Scientist: An asparagine sits between a proline and a cysteine in a loop of our target, a CpXC domain-containing protein from Lachnospiraceae. The target sequence is: MSKHHIEKVTCPSCHHEGDFEVWDSINTVLNPEMKEKVLNQSIFLYTCPNCGETFRLNYPTLYHQMEDLVMIYLVPESEVEKTYEMFYGENALADYRTEKYLNRIVTSANQLIEKIKIFDAGKDGRIN

The starting antibody Fv is: VH: EVQLVESGGGLVQPGKSLKLSCEASGFTFSSYPMHWVRQAPGRGLESVAYITADSSIIKYADAVKGRFTVSRDNAKNLLFLQMNILKSEDTAMYYCARGGSTDNYWGQGTMVTVSS VL: DIQMTQSPSSLPASLGDRVTINCQASQDINGKLNWYQQKPGKAPKLLIYYANILKDGVPSRFSGSGSGRDSSFTISSLESEDIGSYYCQQAKNFLGTFGPGTKLEIK

Predicted complex (target, then binder):
């Protein structure tokens, strides 16, 4: 399931307070349109409803390419170790996602896009 | 369905005034900045005026500063362009356009002809 | 005031060609660049915003790129319905100035 919520943002140019849709997780089977928006980075763009200026707002998200059993975790650098320990640490619970999925942790939108492109290019029989 | 309908164009003598209107429907007009853009016959697009959704920021092209005034009435979904001291070079199709959206919408335009 | 230049001003091309139109701003516009298509007698239509993001419903043969002052617009394989005029527009400042346009013609 793709999950998203609304956050309040203040426009840096006109100071108008507006709503920004934050995607906590994206499932490419359930929301196939979202893969393109991740790849072109439009999910990280906010357009002010008052002045129309567009600016970039990065945020953490889970990218779930369900059809290929790929999960990519976009997290702040300060959360990389915690995220790794959740899935691979001594107390991690084995479940079908950790055992069946190719899991990756990235810290930037560019790394996220790079990983998606690498997986898609290698999908012709070699995902690793 | 989003619609923008311009009106108020016509034939006018140099030095006279016209007021253009744009009626918006099918969207929350008060949540979008608006533009006036003109196109002289056979020529390119030229930005004329810009107004934020709350009217806090207003901008004009150099060619119309001091002569044109943009305003809006958010309760009535109306955008206006008051054009004073009209010149022959103001002859153009005038479009209203919704800014700040990935679903960019333009009206069909209203023609203003300034001729003696 | 941000001036926009656009080249070429007229572009004859054959069906199936790869077509590229260039646009340059007088200052850095930080990727805030739109591309419009205008058919004769019609209002302009937005194709691409923020340099490279296709508006929903725009065919994938259209693409854009840009950084700093420079931007380009590409049609990967020209179709007859693509005839018309193309304009870039900077979206860095509020007013949003247009380039002078490129008339795309078959042949």
């Amino acid at each position: 399931m793709s999950k998203h919520h609304i956050e309040k943002v203040t426009c840096p140019s006109c100071h108008h307070e507006g709503d920004f849709e934050v995607w906590d997780s994206i499932n490419t089977v359930l929301n196939p349109e979202m893969k393109e928006k991740v790849l072109n980075q439009s999910i990280f763009l906010y357009t002010c409803p008052n002045c129309g200026e567009t600016f970039r707002l990065n945020y953490p998200t889970l990218y779930h390419q369900m059809e290929d059993l790929v999960m990519i975790y976009l997290v702040p650098e300060s959360e990389v170790e915690k995220t790794y320990e959740m899935f691979y640490g001594e107390n991690a619970l084995a479940d079908y996602r950790t055992e069946k999925y190719l899991n990756r942790i990235v810290t930037s939108a560019n790394q996220l896009i790079e990983k998606i492109k690498i997986f898609d290019a290698g999908k012709d029989g070699r995902i690793n | 369905e989003v619609q923008l309908v311009e009106s108020g164009g016509g034939l006018v003598q140099p030095g006279k005034s016209l007021k253009l209107s744009c009626e918006a429907s099918g969207f929350t007009f008060s949540s979008y900045p608006m533009h006036w853009v003109r196109q002289a016959p056979g020529r390119g697009l030229e930005s004329v005026a810009y107004i934020t959704a709350d009217s806090s920021i207003i901008k004009y092209a150099d060619a119309v500063k001091g002569r044109f005034t943009v305003s809006r009435d958010n309760a009535k979904n109306l955008l206006f362009l008051q054009m004073n001291i009209l010149k022959s070079e103001d002859t153009a199709m005038y479009y209203c356009a919704r800014g700040g959206s990935t679903d960019n919408y333009w009206g069909q335009g209203t023609m203003v002809t300034v001729s003696s | 005031d941000i001036q926009m230049t656009q080249s070429p001003s007229s572009l004859p091309a054959s069906l199936g060609d790869r077509v590229t139109i260039n646009c340059q701003a007088s200052q850095d516009i930080n990727g805030k660049l739109n591309w419009y298509q205008q058919k004769p007698g019609k209002a302009p239509k937005l194709l691409i915003y923020y340099a490279n993001i296709l508006k929903d419903g725009v065919p994938s043969r259209f693409s854009g790129s840009g950084s700093g002052r420079d931007s380009s617009f590409t049609i990967s394989s020209l179709e007859s319905e693509d005839i018309g005029s193309y304009y870039c527009q900077q979206a860095k400042n509020f007013l949003g100035t247009f380039g002078p346009g490129t008339k795309l013609e078959i042949k």

How do they meet?

Colleague: Heavy-chain loops gather around that asparagine, target Asn50, and its neighbour Cys51, while the light chain reaches target Leu45, Glu53 and Thr54. All structures and outcomes here are computed, not measured. Numbering runs sequentially along each chain.

Scientist: The first candidate changes heavy-chain serine 31 to phenylalanine in CDR-H1 and serine 56 to threonine in CDR-H2. The serines graze target Pro49 and Asn50, respectively. What happens?

Colleague: Predicted binding is weaker, so the starting design stays. The model cannot place this antibody reliably. Added bulk may crowd the target loop, but neither change is tested alone.

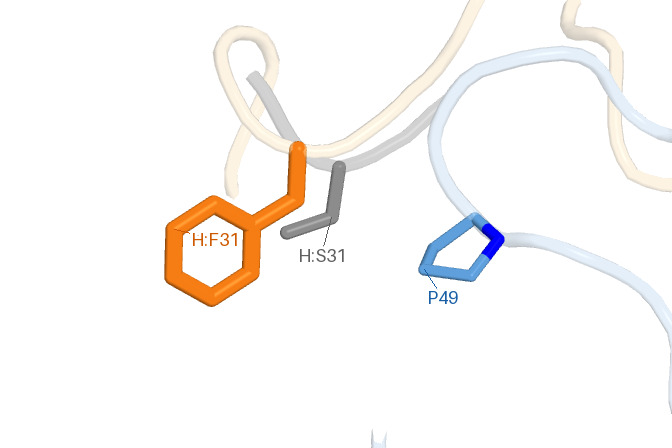
Heavy-chain serine 31 to phenylalanine, overlaid on the earlier pose near target Pro49, with the old side chain gray, the new orange and target residues blue. These views use one predicted model apiece and draw its polar contacts as dashes; the description keeps to bonds found in a majority of the models.

Scientist: What about heavy-chain glycine 100 to threonine with threonine 102 to glutamine, in CDR-H3? The glycine brushes target Thr47 and Gly52, while Thr102 has no lasting contact.

Colleague: By the model, this candidate is more likely to bind, and both changes carry forward. Heavy-chain Gln102 hydrogen-bonds to target Thr47, while Thr100 finds no steady partner. Glutamine's longer reach may help, though the pair shares the credit.

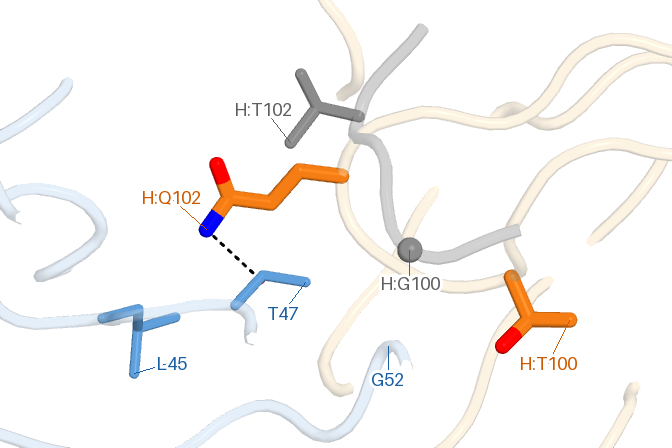
Heavy-chain threonine 102 to glutamine and glycine 100 to threonine, with target Leu45, Thr47 and Gly52.

Scientist: Then comes heavy-chain threonine 100 to arginine, with light-chain glycine 96 to leucine in CDR-L3. Neither old residue holds a target contact.

Colleague: Predicted binding is stronger, making this the best design so far. The arginine rests against target Thr47, and the leucine has no consistent contact. The gain could come from that new packing or from leucine steadying its own loop.

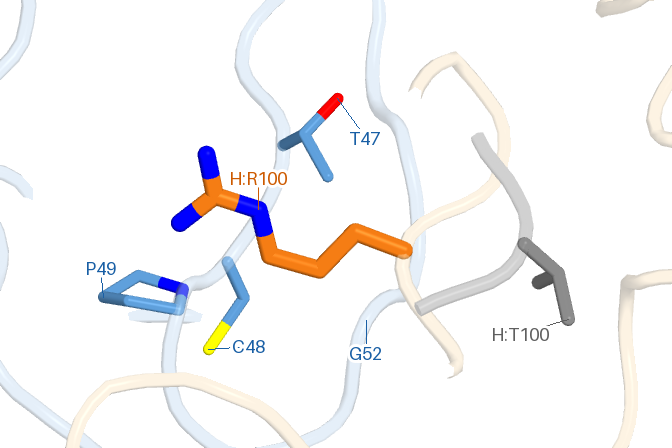
Heavy-chain threonine 100 to arginine, with target Thr47, Cys48, Pro49 and Gly52.

Scientist: And light-chain asparagine 93 to aspartate? That CDR-L3 asparagine just reaches target Glu53.

Colleague: The change gives stronger predicted binding and is kept. The aspartate has no steady target contact, so the effect seems indirect. Heavy-chain Tyr32 gains a backbone-to-backbone hydrogen bond with target Pro49. Heavy-chain Arg100 leaves target Thr47 to lie against Gly52 and hydrogen-bond to the Cys51 backbone. Which shift matters, if any, is unclear.

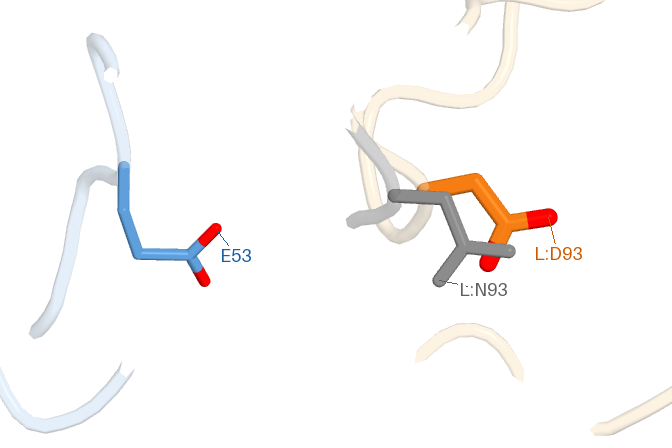
Light-chain asparagine 93 to aspartate, with target Glu53.

Scientist: How does heavy-chain serine 56 to valine fare alongside light-chain tyrosine 50 to aspartate? The serine skims target Asn50, and the CDR-L2 tyrosine lies against target Leu45 and Thr54.

Colleague: Predicted binding is far weaker than for the best design so far, and both are dropped. No dependable pose emerges. Putting a charge where a ring covers leucine is plausibly costly, but the valine may contribute, since both candidates altering heavy-chain Ser56 lose a reliable pose.

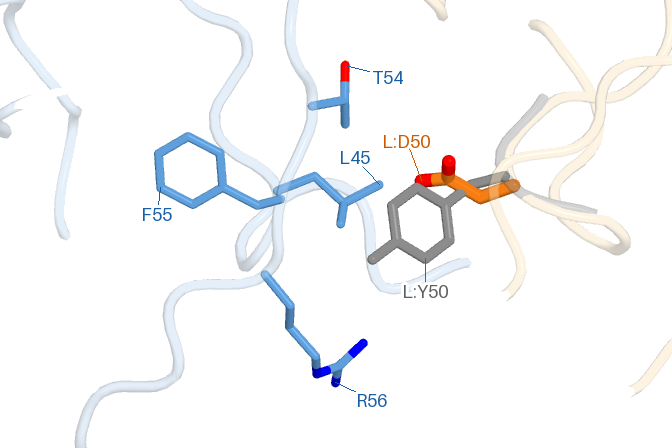
Light-chain tyrosine 50 to aspartate, overlaid on the earlier pose, with target Leu45, Thr54, Phe55 and Arg56.

Scientist: Next door, in the framework, is light-chain tyrosine 49 to tryptophan. The tyrosine lightly touches target Ser42 and Leu45.

Colleague: This candidate is more likely to bind, by the model, and becomes the best design so far. Tryptophan settles against both residues, although light-chain Ile53 loses its packing with target Leu45. The larger ring probably fills space that tyrosine leaves open.

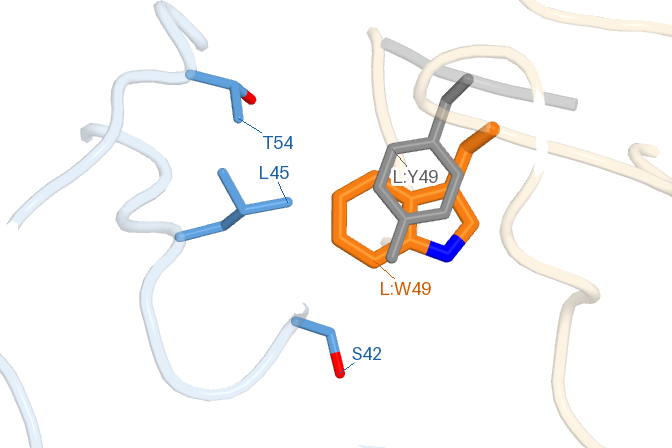
Light-chain tyrosine 49 to tryptophan, with target Ser42, Leu45 and Thr54.

Scientist: What of heavy-chain threonine 52 to phenylalanine? This CDR-H2 threonine sits against target Asn50 and Cys51.

Colleague: The model finds it far less likely to bind, so threonine stays. There is no trustworthy pose to inspect, but an already snug spot probably lacks room for a ring.

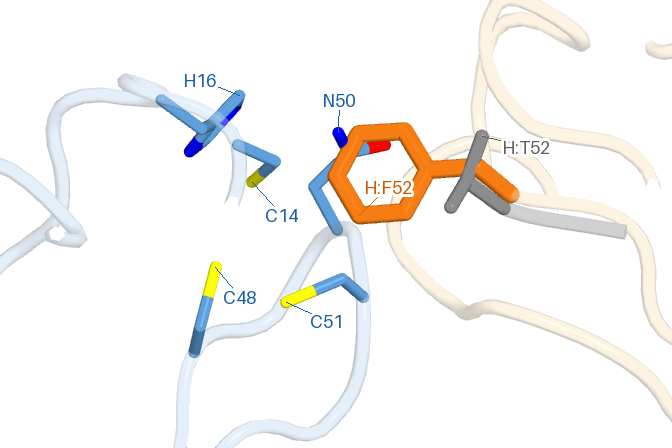
Heavy-chain threonine 52 to phenylalanine, overlaid on the earlier pose, with target Cys14, His16, Cys48, Asn50 and Cys51.

Scientist: And light-chain lysine 55 to isoleucine, in CDR-L2? The lysine has no regular partner on the target.

Colleague: Predicted binding is about the same, and lysine remains. Isoleucine finds no partner either, which suggests this position lies outside the interface.

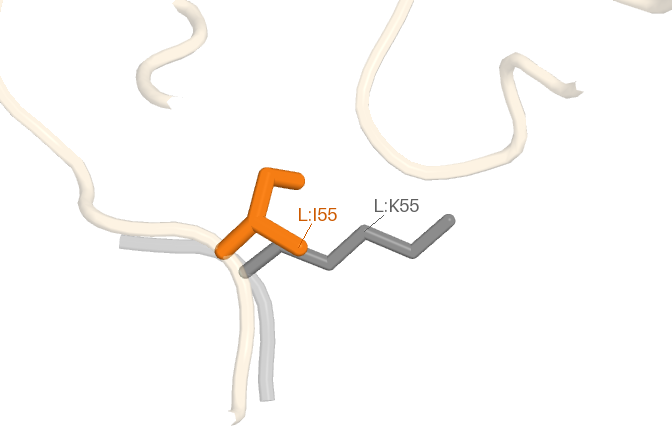
Light-chain lysine 55 to isoleucine, with no target residue close enough to draw.

Scientist: Another candidate pairs heavy-chain serine 101 to threonine with light-chain isoleucine 53 to leucine. The CDR-H3 serine hydrogen-bonds to target Thr47, and the CDR-L2 isoleucine leans on target Asn40 and Ser42.

Colleague: Together they give weaker predicted binding, so neither is kept. The threonine only grazes target Thr47, Gly52 and Thr54, and the leucine retains just Asn40. Heavy-chain Arg100 also loses its bond to the target Cys51 backbone. Altered branching may spoil the fit despite similar chemistry, though either change could be responsible.

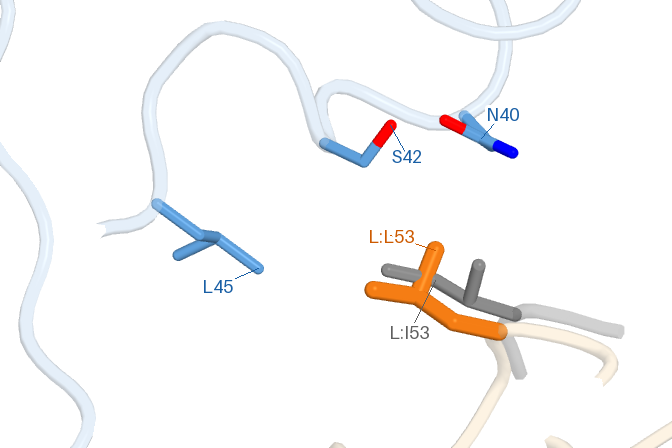
Light-chain isoleucine 53 to leucine, with target Asn40, Ser42 and Leu45.

Scientist: What does heavy-chain aspartate 54 to lysine do? This CDR-H2 aspartate nestles against target Asn50, hydrogen-bonding through both its backbone and its side chain.

Colleague: It is less likely to bind, by the model, and aspartate stays. Lysine keeps only the backbone bond. Heavy-chain Ser56 gains a hydrogen bond to target Asn50, apparently without compensating. A short hydrogen-bond acceptor probably suits the asparagine's amide better than a long, positive side chain.

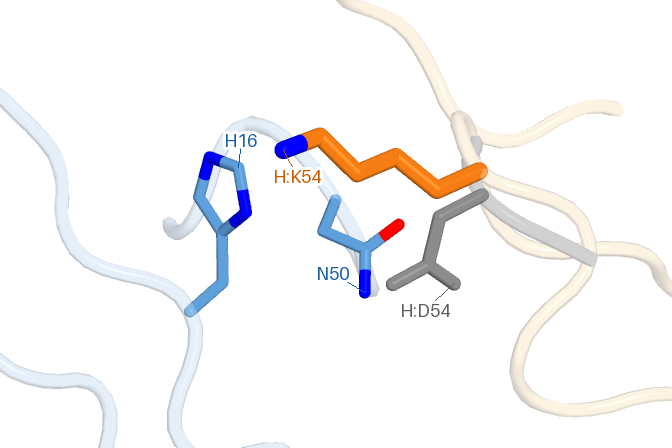
Heavy-chain aspartate 54 to lysine, with target His16 and Asn50.

Scientist: Beside it is heavy-chain alanine 53 to tyrosine. The alanine presses against target Asn50 and hydrogen-bonds to it through its own backbone.

Colleague: Predicted binding is much weaker, so alanine is retained. The model settles on no convincing arrangement. Those backbone bonds need a close approach, which a large ring probably blocks.

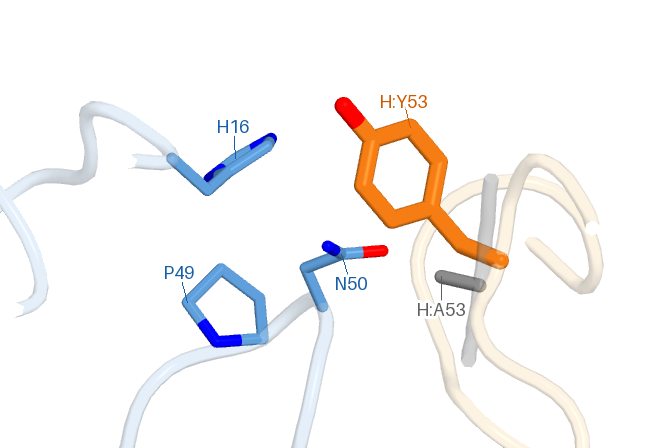
Heavy-chain alanine 53 to tyrosine, overlaid on the earlier pose, with target His16, Pro49 and Asn50.

Scientist: What about heavy-chain threonine 52 to arginine plus aspartate 54 to tyrosine? The threonine touches target Asn50 and Cys51, and the aspartate bonds to Asn50.

Colleague: By the model, this candidate is far less likely to bind, and it is set aside. Its placement is uncertain. Crowding around the asparagine would fit the single changes at both positions, though their shares here cannot be separated.

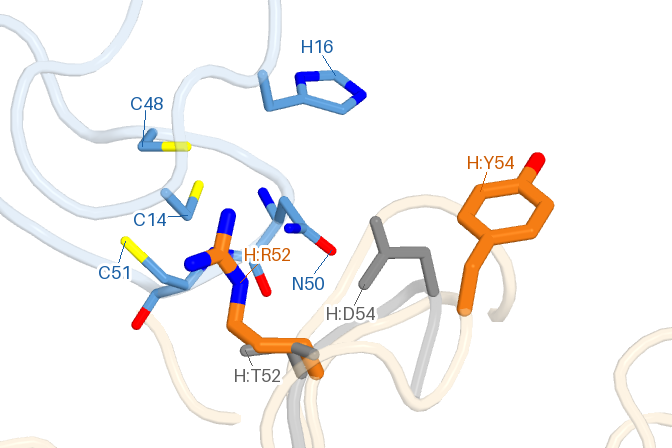
Heavy-chain threonine 52 to arginine and aspartate 54 to tyrosine, overlaid on the earlier pose, with target Cys14, His16, Cys48, Asn50 and Cys51.

Scientist: And heavy-chain tyrosine 50 to phenylalanine? This CDR-H2 tyrosine rests on target Cys51 and hydrogen-bonds to its backbone.

Colleague: Predicted binding is essentially unchanged, and tyrosine stays. Phenylalanine loses the bond but preserves the packing, so the hydroxyl appears dispensable.

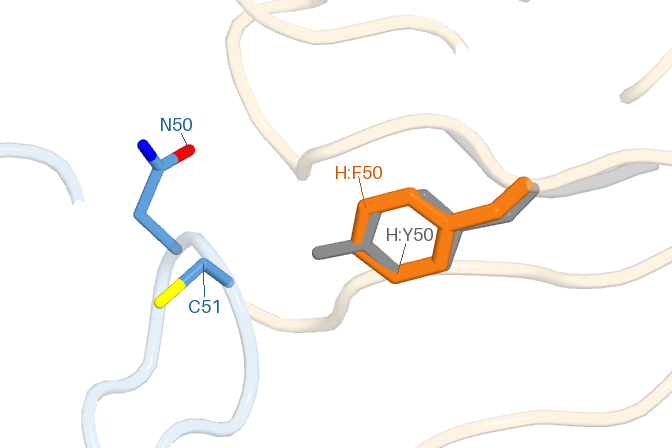
Heavy-chain tyrosine 50 to phenylalanine, with target Asn50 and Cys51.

Scientist: How about heavy-chain arginine 100 to asparagine? The arginine now lies against target Gly52, bonds to the Cys51 and Gly52 backbones, and forms a salt bridge with Glu53.

Colleague: The model rates it about as likely to bind, so arginine remains. Asparagine merely brushes target Gly52, and heavy-chain Ser101 loses its bond to target Thr47. The contacts do not explain why these losses cost so little.

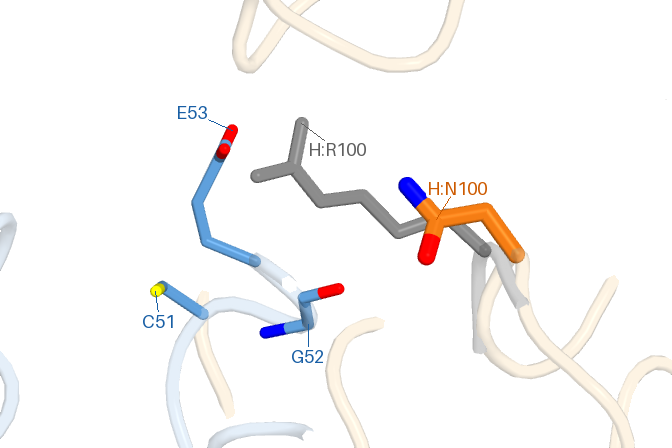
Heavy-chain arginine 100 to asparagine, with target Cys51, Gly52 and Glu53.

Scientist: Which design comes out best overall?

Colleague: The one carrying heavy-chain Arg100 and Gln102 with light-chain Trp49, Asp93 and Leu96. Its predicted binding is far stronger than the starting design's, with moderate confidence in the modelled interface. Its sequence is: VH: EVQLVESGGGLVQPGKSLKLSCEASGFTFSSYPMHWVRQAPGRGLESVAYITADSSIIKYADAVKGRFTVSRDNAKNLLFLQMNILKSEDTAMYYCARGRSQDNYWGQGTMVTVSS VL: DIQMTQSPSSLPASLGDRVTINCQASQDINGKLNWYQQKPGKAPKLLIWYANILKDGVPSRFSGSGSGRDSSFTISSLESEDIGSYYCQQAKDFLLTFGPGTKLEIK

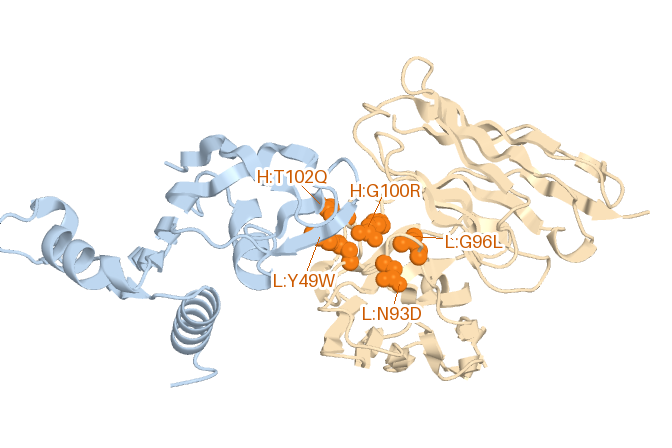
The final complex, with the target pale blue, the binder pale orange and side chains that differ from the start as orange spheres.

Scientist: So what does this target want from a binder?

Colleague: The predictions favor a compact grip on target Asn50 and Cys51: small residues at heavy-chain 52 and 53, aspartate at 54, and either tyrosine or phenylalanine at 50. Near target Thr47, they favor designs with polar heavy-chain Ser101 and Gln102, though neither is tested alone, while position 100 need not be arginine. Around target Leu45, they favor light-chain Trp49 and probably keeping Tyr50 and Ile53. Light-chain Asp93 seems to help indirectly. They argue against bulky side chains at heavy-chain 52 through 54 and, more tentatively, against a charge facing target Leu45.